Substitutions in a minibinder against a DUF2845 domain-containing protein

The target was a DUF2845 domain-containing protein from Xanthomonadales.

Target sequence: MRIRLLLSLTVALSLYPWPAQAMRCGNQLVLQGMSRYEVRKRCGNPDDESRYYRTVYRQNAINEAVAIEIEIEEWIYDFGSNKFARRLIFVNGRLQDEELVD

Starting binder sequence: DVKLIRKQIITYLDIVLFILDKALNKAKNPKDKKKIKKIIKKVKKIEKKFLKKIKKTKSPEKLAKLFFKLQLMIIKIIND

All structures and binding changes here were computational predictions, not laboratory measurements.

Step 1. Introduced into the starting design, the first parent, K7N/E47F/K55I produced a large predicted loss in binding. Binder K7 and E47 had formed salt bridges with target E98 and R24 respectively, and binder K55 had rested on target F84. Losing both charge pairs may have mattered, but the variant could not be placed reliably. The parent was kept.

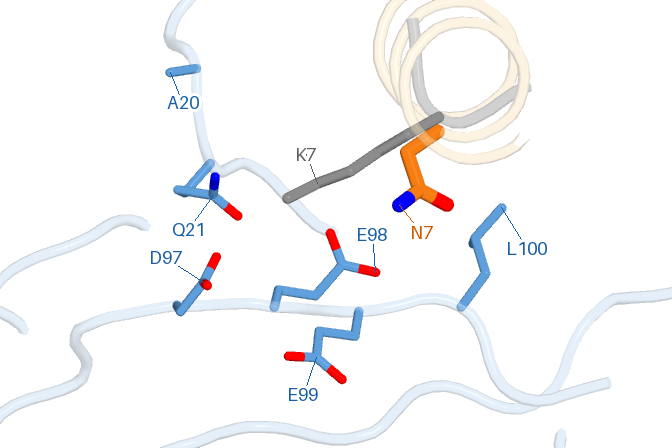
K7N, overlaid on the parent's pose near target Q21, E98 and L100, with the old side chain gray, the new one orange and target residues blue. Each close-up shows one of several predicted models, with close polar atoms joined by dashes; the discussion ignores those that don't recur across predictions.

Step 2. D14Y/I15Y/D21T appeared highly detrimental to predicted binding and was dropped. Binder D14 had paired with target R24 and R86 and hydrogen-bonded to the R24 backbone. Binder I15 had met target W18 and P19, and binder D21 target N27. No dependable pose emerged, plausibly because tyrosine could not replace a carboxylate between two arginines.

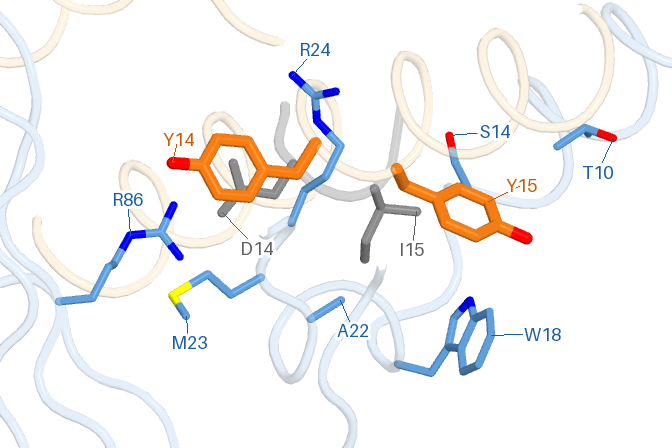
D14Y/I15Y near target W18, R24 and R86.

Step 3. Per the model, F18L/I19L/D32L lowered affinity sharply, and the parent stayed. Binder F18 had covered target Q28 and L29, binder I19 had touched target L9, and binder D32 had paired with target R2. The lost ring, altered branching or lost charge could each have contributed, but the new docking was uncertain.

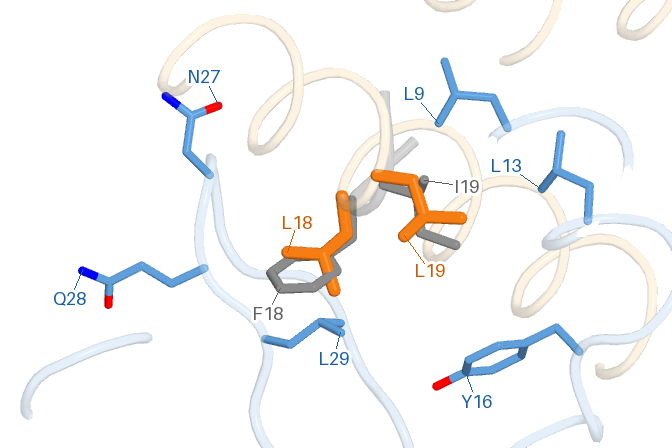
F18L/I19L near target L9, Q28 and L29.

Step 4. In the parent, I54M/K55Y produced a large loss in computed binding and was discarded. Both original helix 2 residues had lain against target F84. The variant lacked a trustworthy pose, perhaps because methionine and a bulky tyrosine fitted poorly around that ring.

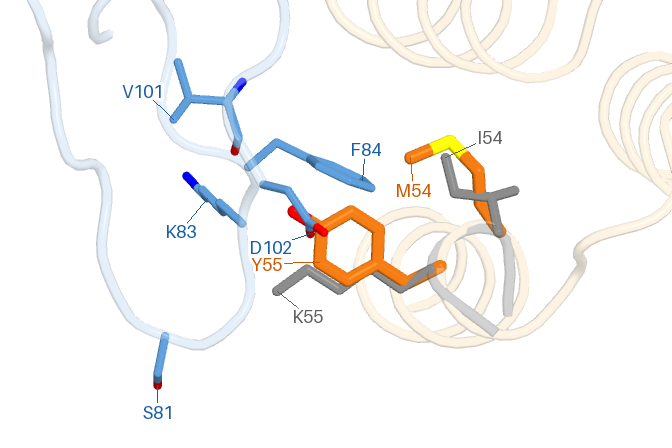
I54M/K55Y, overlaid on the parent's pose near target S81, K83 and F84.

Step 5. L17Y/K22M/I78W appeared strongly detrimental to modelled binding and was rejected. Binder L17 had leaned on target R24, binder K22 had grazed target N27, and binder I78 had skimmed target helix residues L6, L9, T10 and L13. The larger aromatics may have crowded these surfaces, though no reliable complex was available to confirm it.

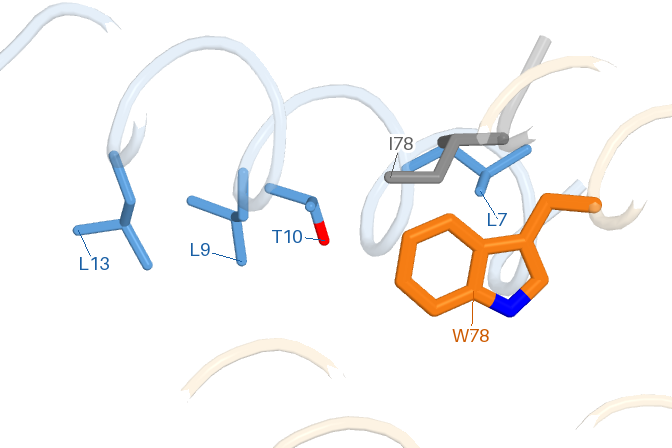
I78W near target L7, L9, T10 and L13.

Step 6. According to the model, K55P/I78F lowered affinity, so the parent remained. The original residues had met target F84 and, lightly, the target helix; their replacements could not be located with confidence. Proline may have distorted binder helix 2, or phenylalanine may have been too bulky.

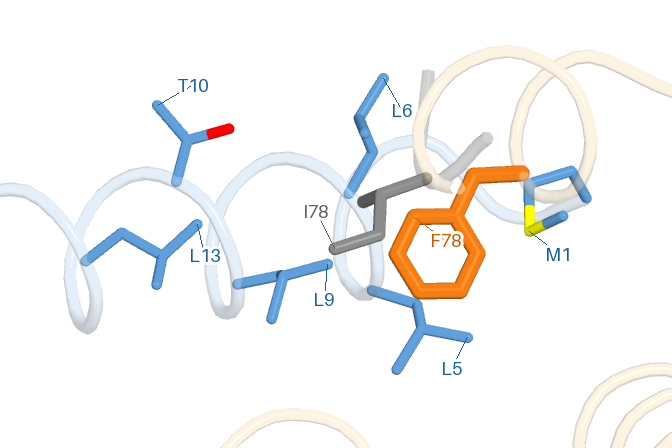
I78F near target L6, L9, T10 and L13.

Step 7. Introduced into the parent, V16A/I78A produced no net change in predicted binding and was not retained. Binder V16 had packed against target L13, whereas A16 only brushed target L9 and L13. Binder A78 kept faint contact with target L6 and L9. Neither larger side chain seemed essential.

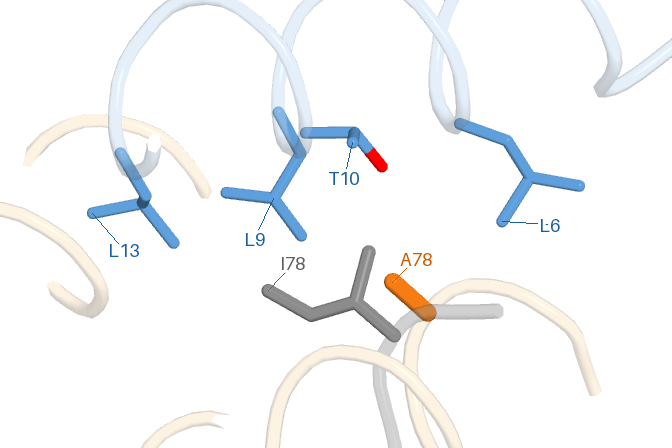
I78A near target L6, L9, T10 and L13.

Step 8. I10V/D14W appeared severely detrimental to computed binding and was dropped. Binder I10 had contacted target F84 and L100, while binder D14 had bridged target R24 and R86. As in step 2, an aromatic replacement of D14 came with an unresolved pose, suggesting that the arginines needed an acidic partner.

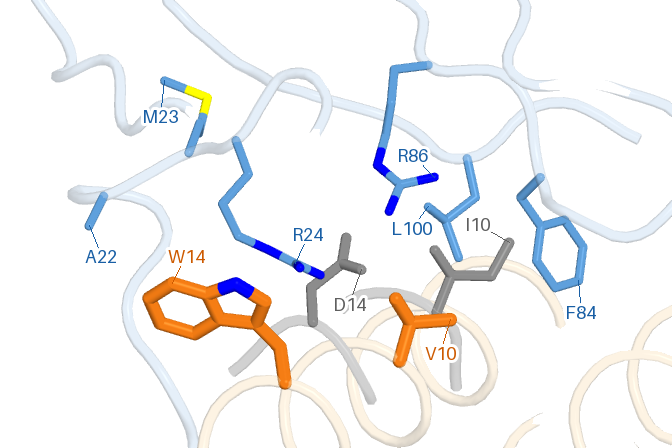
I10V/D14W near target R24, F84, R86 and L100.

Step 9. Per the model, K52R/K55V reduced affinity, leaving the parent in place. Binder V55 still met target F84, and binder residue 52 traded a glancing contact with target N82 for one with F84. The pose shifted, however, costing binder K7 its bonds to target Q21 and E98, and binder D32 its salt bridge to target R2. New packing on target A22 and L7 apparently did not compensate.

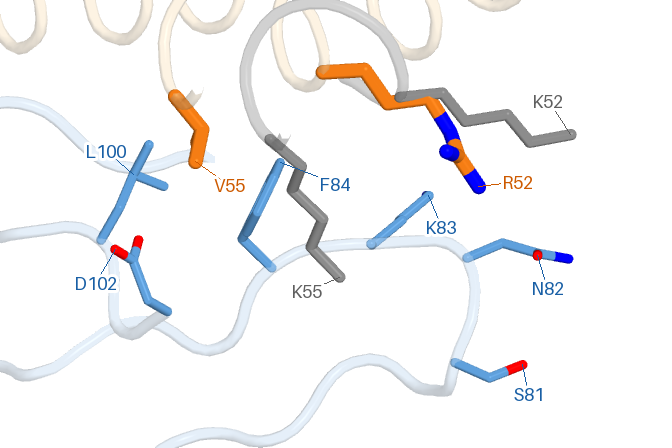
K52R/K55V near target N82, K83 and F84.

Step 10. Placed in the parent, L51V produced a predicted gain in binding and was carried forward. Binder L51 had contacted target K83 and F84, and V51 added N82. The pose shifted, bringing binder Q8 onto target W18 and binder K48 onto target N82. The shorter side chain may have let helix 2 settle against this target loop.

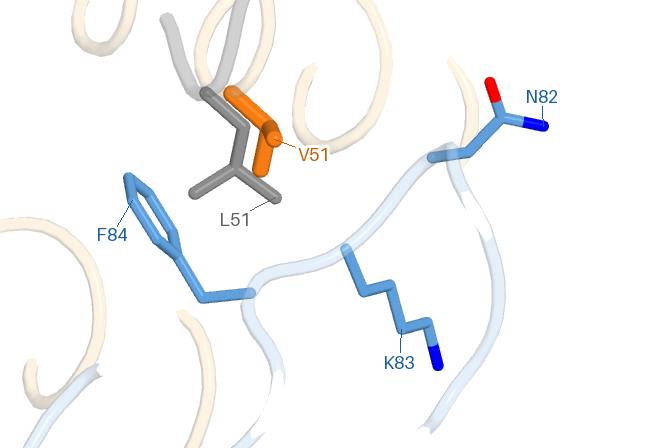
L51V near target N82, K83 and F84.

Step 11. Q71M appeared inconsequential for predicted binding and was not kept. Neither side chain at this helix 3 position touched the target consistently, which probably explained the result. Elsewhere, binder I78 gained target L7 while binder Q8 lost target W18.

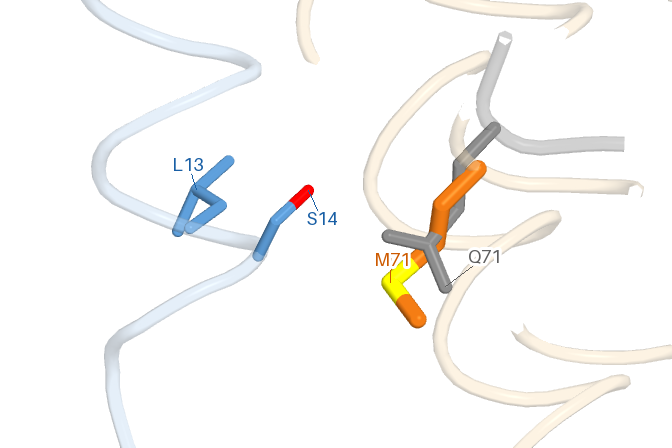
Q71M with target L13 and S14.

Step 12. Per the model, K7Q/I10V boosted affinity, and the variant became the parent. Binder Q7 gave up lysine's hydrogen bond to target Q21 and salt bridge to target E98, lying instead against Q21 and L100. Binder V10 retained target F84 and L100. Binder T11 gained target Q21 and A22, and binder I19 gained target L13, although binder E47 lost its pairing with target R24. Broader helix 1 packing may have outweighed the lost salt bridges, but neither substitution was tested alone. Tolerance of V10 here pointed to D14W as the likelier problem in step 8.

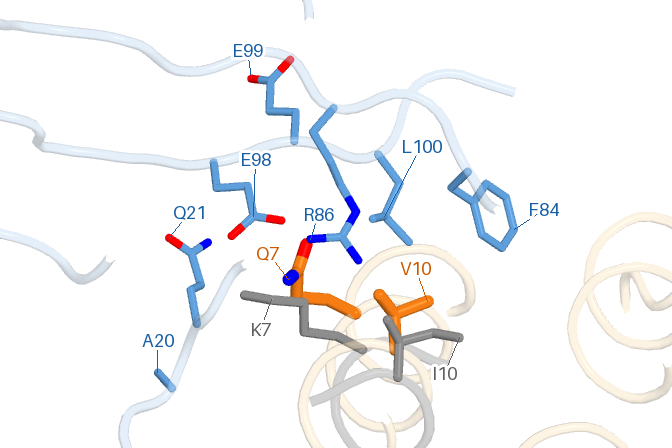
K7Q/I10V near target Q21, F84, E98 and L100.

Step 13. Added to the parent, N25E produced no net change in modelled binding and was left out. Both side chains only grazed target N27, suggesting a peripheral position. A salt bridge formed between binder D21 and target R24 without evident benefit.

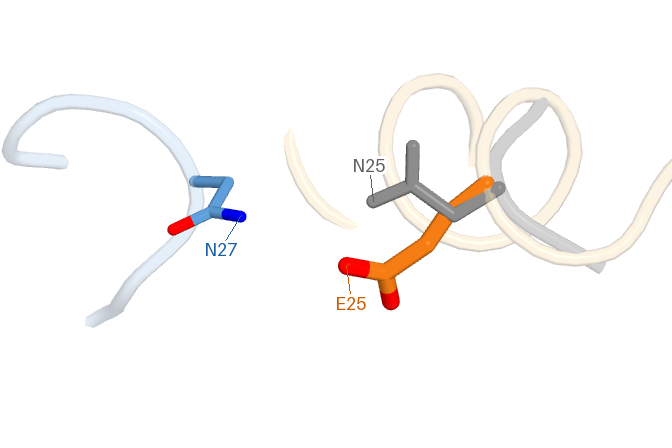
N25E near target N27.

Step 14. A23Q/D32N/E47K appeared highly detrimental to predicted binding and was rejected. Binder residue 23 went from skimming target L9 to resting on L5, and binder residue 32 moved from target L5 to M1. Binder E47 had lightly touched target R24 and K83, whereas K47 put a positive charge beside target R86. Binder K44 also came near target R24. Repulsion was a plausible cause, though not an isolated one.

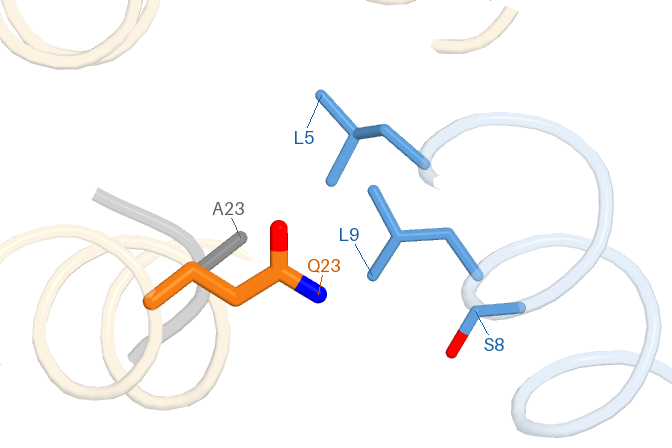
A23Q near target L5, S8 and L9.

Step 15. Per the model, I15L/I78L probably did not alter affinity, and the parent stayed. Binder L15 kept target W18 and P19 but lost A22. Binder I78 had met target L9, while L78 had no steady partner. Binder I19 picked up target L9, perhaps offsetting that loss.

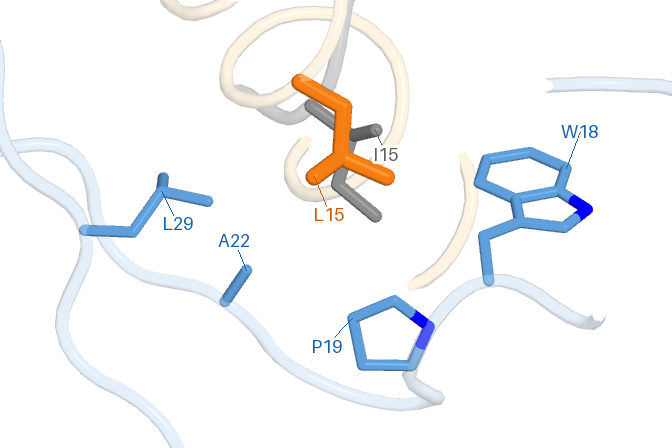
I15L near target W18, P19 and A22.

Step 16. Introduced into the parent, I15V/K48I/V51L produced a predicted gain in binding, and all three were carried forward. Binder V15 kept target W18 and P19 and exchanged A22 for Y16. Binder I48 met target N82 as lysine had, while the restored L51 kept only target K83 and F84. Binder T11 gained target P19 and a hydrogen bond to the target A22 backbone, and binder D14 gained target M23. The smaller V15 may have let helix 1 sit closer, but no single substitution could be credited. Valine at binder position 51 was evidently dispensable in this setting.

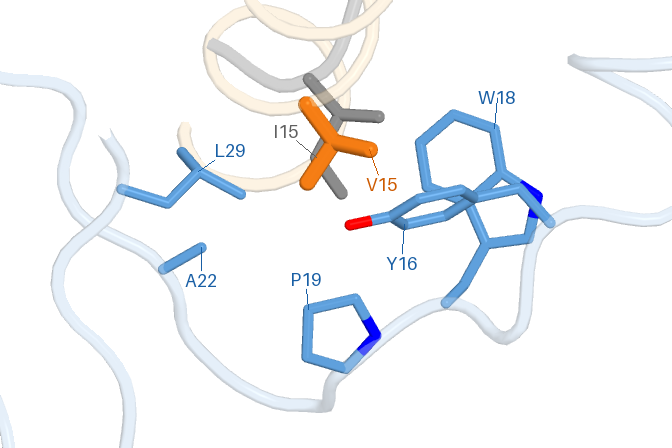
I15V near target Y16, W18, P19 and A22.

Step 17. I39N/L51K appeared strongly detrimental to computed binding and was discarded. Binder N39 lost isoleucine's faint contact with target L9. Binder K51 kept target K83 and F84, added N82, and hydrogen-bonded to the target S81 and K83 backbones. However, binder T11, I19 and L20 lost target P19, Y16 and L9 respectively. Making two hydrophobic positions polar may have unsettled the binder's helical bundle; the local contacts alone did not explain the loss.

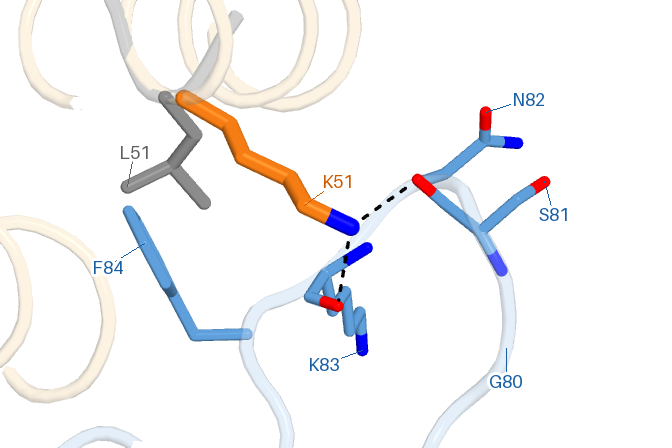
L51K near target S81, N82, K83 and F84.

Step 18. According to the model, K35R probably left affinity unchanged, and it was not adopted. Binder R35 stayed against target L5 and added contact with target R2, but like lysine it held a positive charge beside that arginine, so any repulsion presumably persisted.

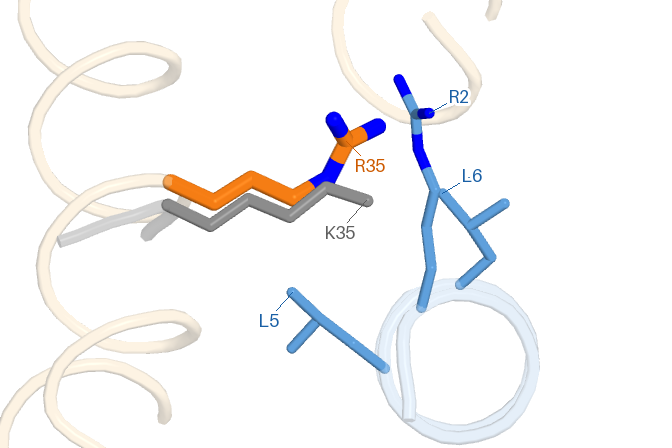
K35R near target R2, L5 and L6.

The best design came from step 16 and differed from the start by K7Q/I10V/I15V/K48I. Its predicted binding was far better than the starting design's, and its interface was modelled with confidence.

Final binder sequence: DVKLIRQQIVTYLDVVLFILDKALNKAKNPKDKKKIKKIIKKVKKIEIKFLKKIKKTKSPEKLAKLFFKLQLMIIKIIND

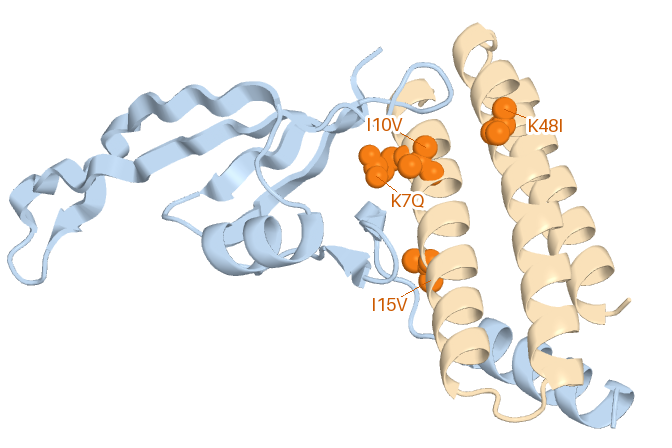
The final complex, with the target pale blue, the binder pale orange and the side chains of K7Q/I10V/I15V/K48I as orange spheres.

The predictions favored an interface led by binder helix 1, with acidic D14 between target R24 and R86. Modest, uncharged binder side chains surrounded it: Q7 on target Q21 and L100, V10 on target F84 and L100, T11 bonded to the target A22 backbone, and V15 on target Y16, W18 and P19. Aromatic binder Y12 and F18 covered target W18 and N27 to L29 respectively, while aliphatic binder I19 and L20 met the target helix.

On binder helix 2, the favored arrangement enclosed target F84 with leucine or valine at 51, I54 and K55, the lysine also bonding to the target S81 and K83 backbones. Binder positions 16, 25, 35 and 71 tolerated the substitutions tried, and 78 accepted alanine or leucine. The predictions argued against aromatics at binder 14 or 78, added positive charge near target R24 and R86, polar residues at binder 39 and 51, and replacing binder K55, although each warning rested on combined substitutions.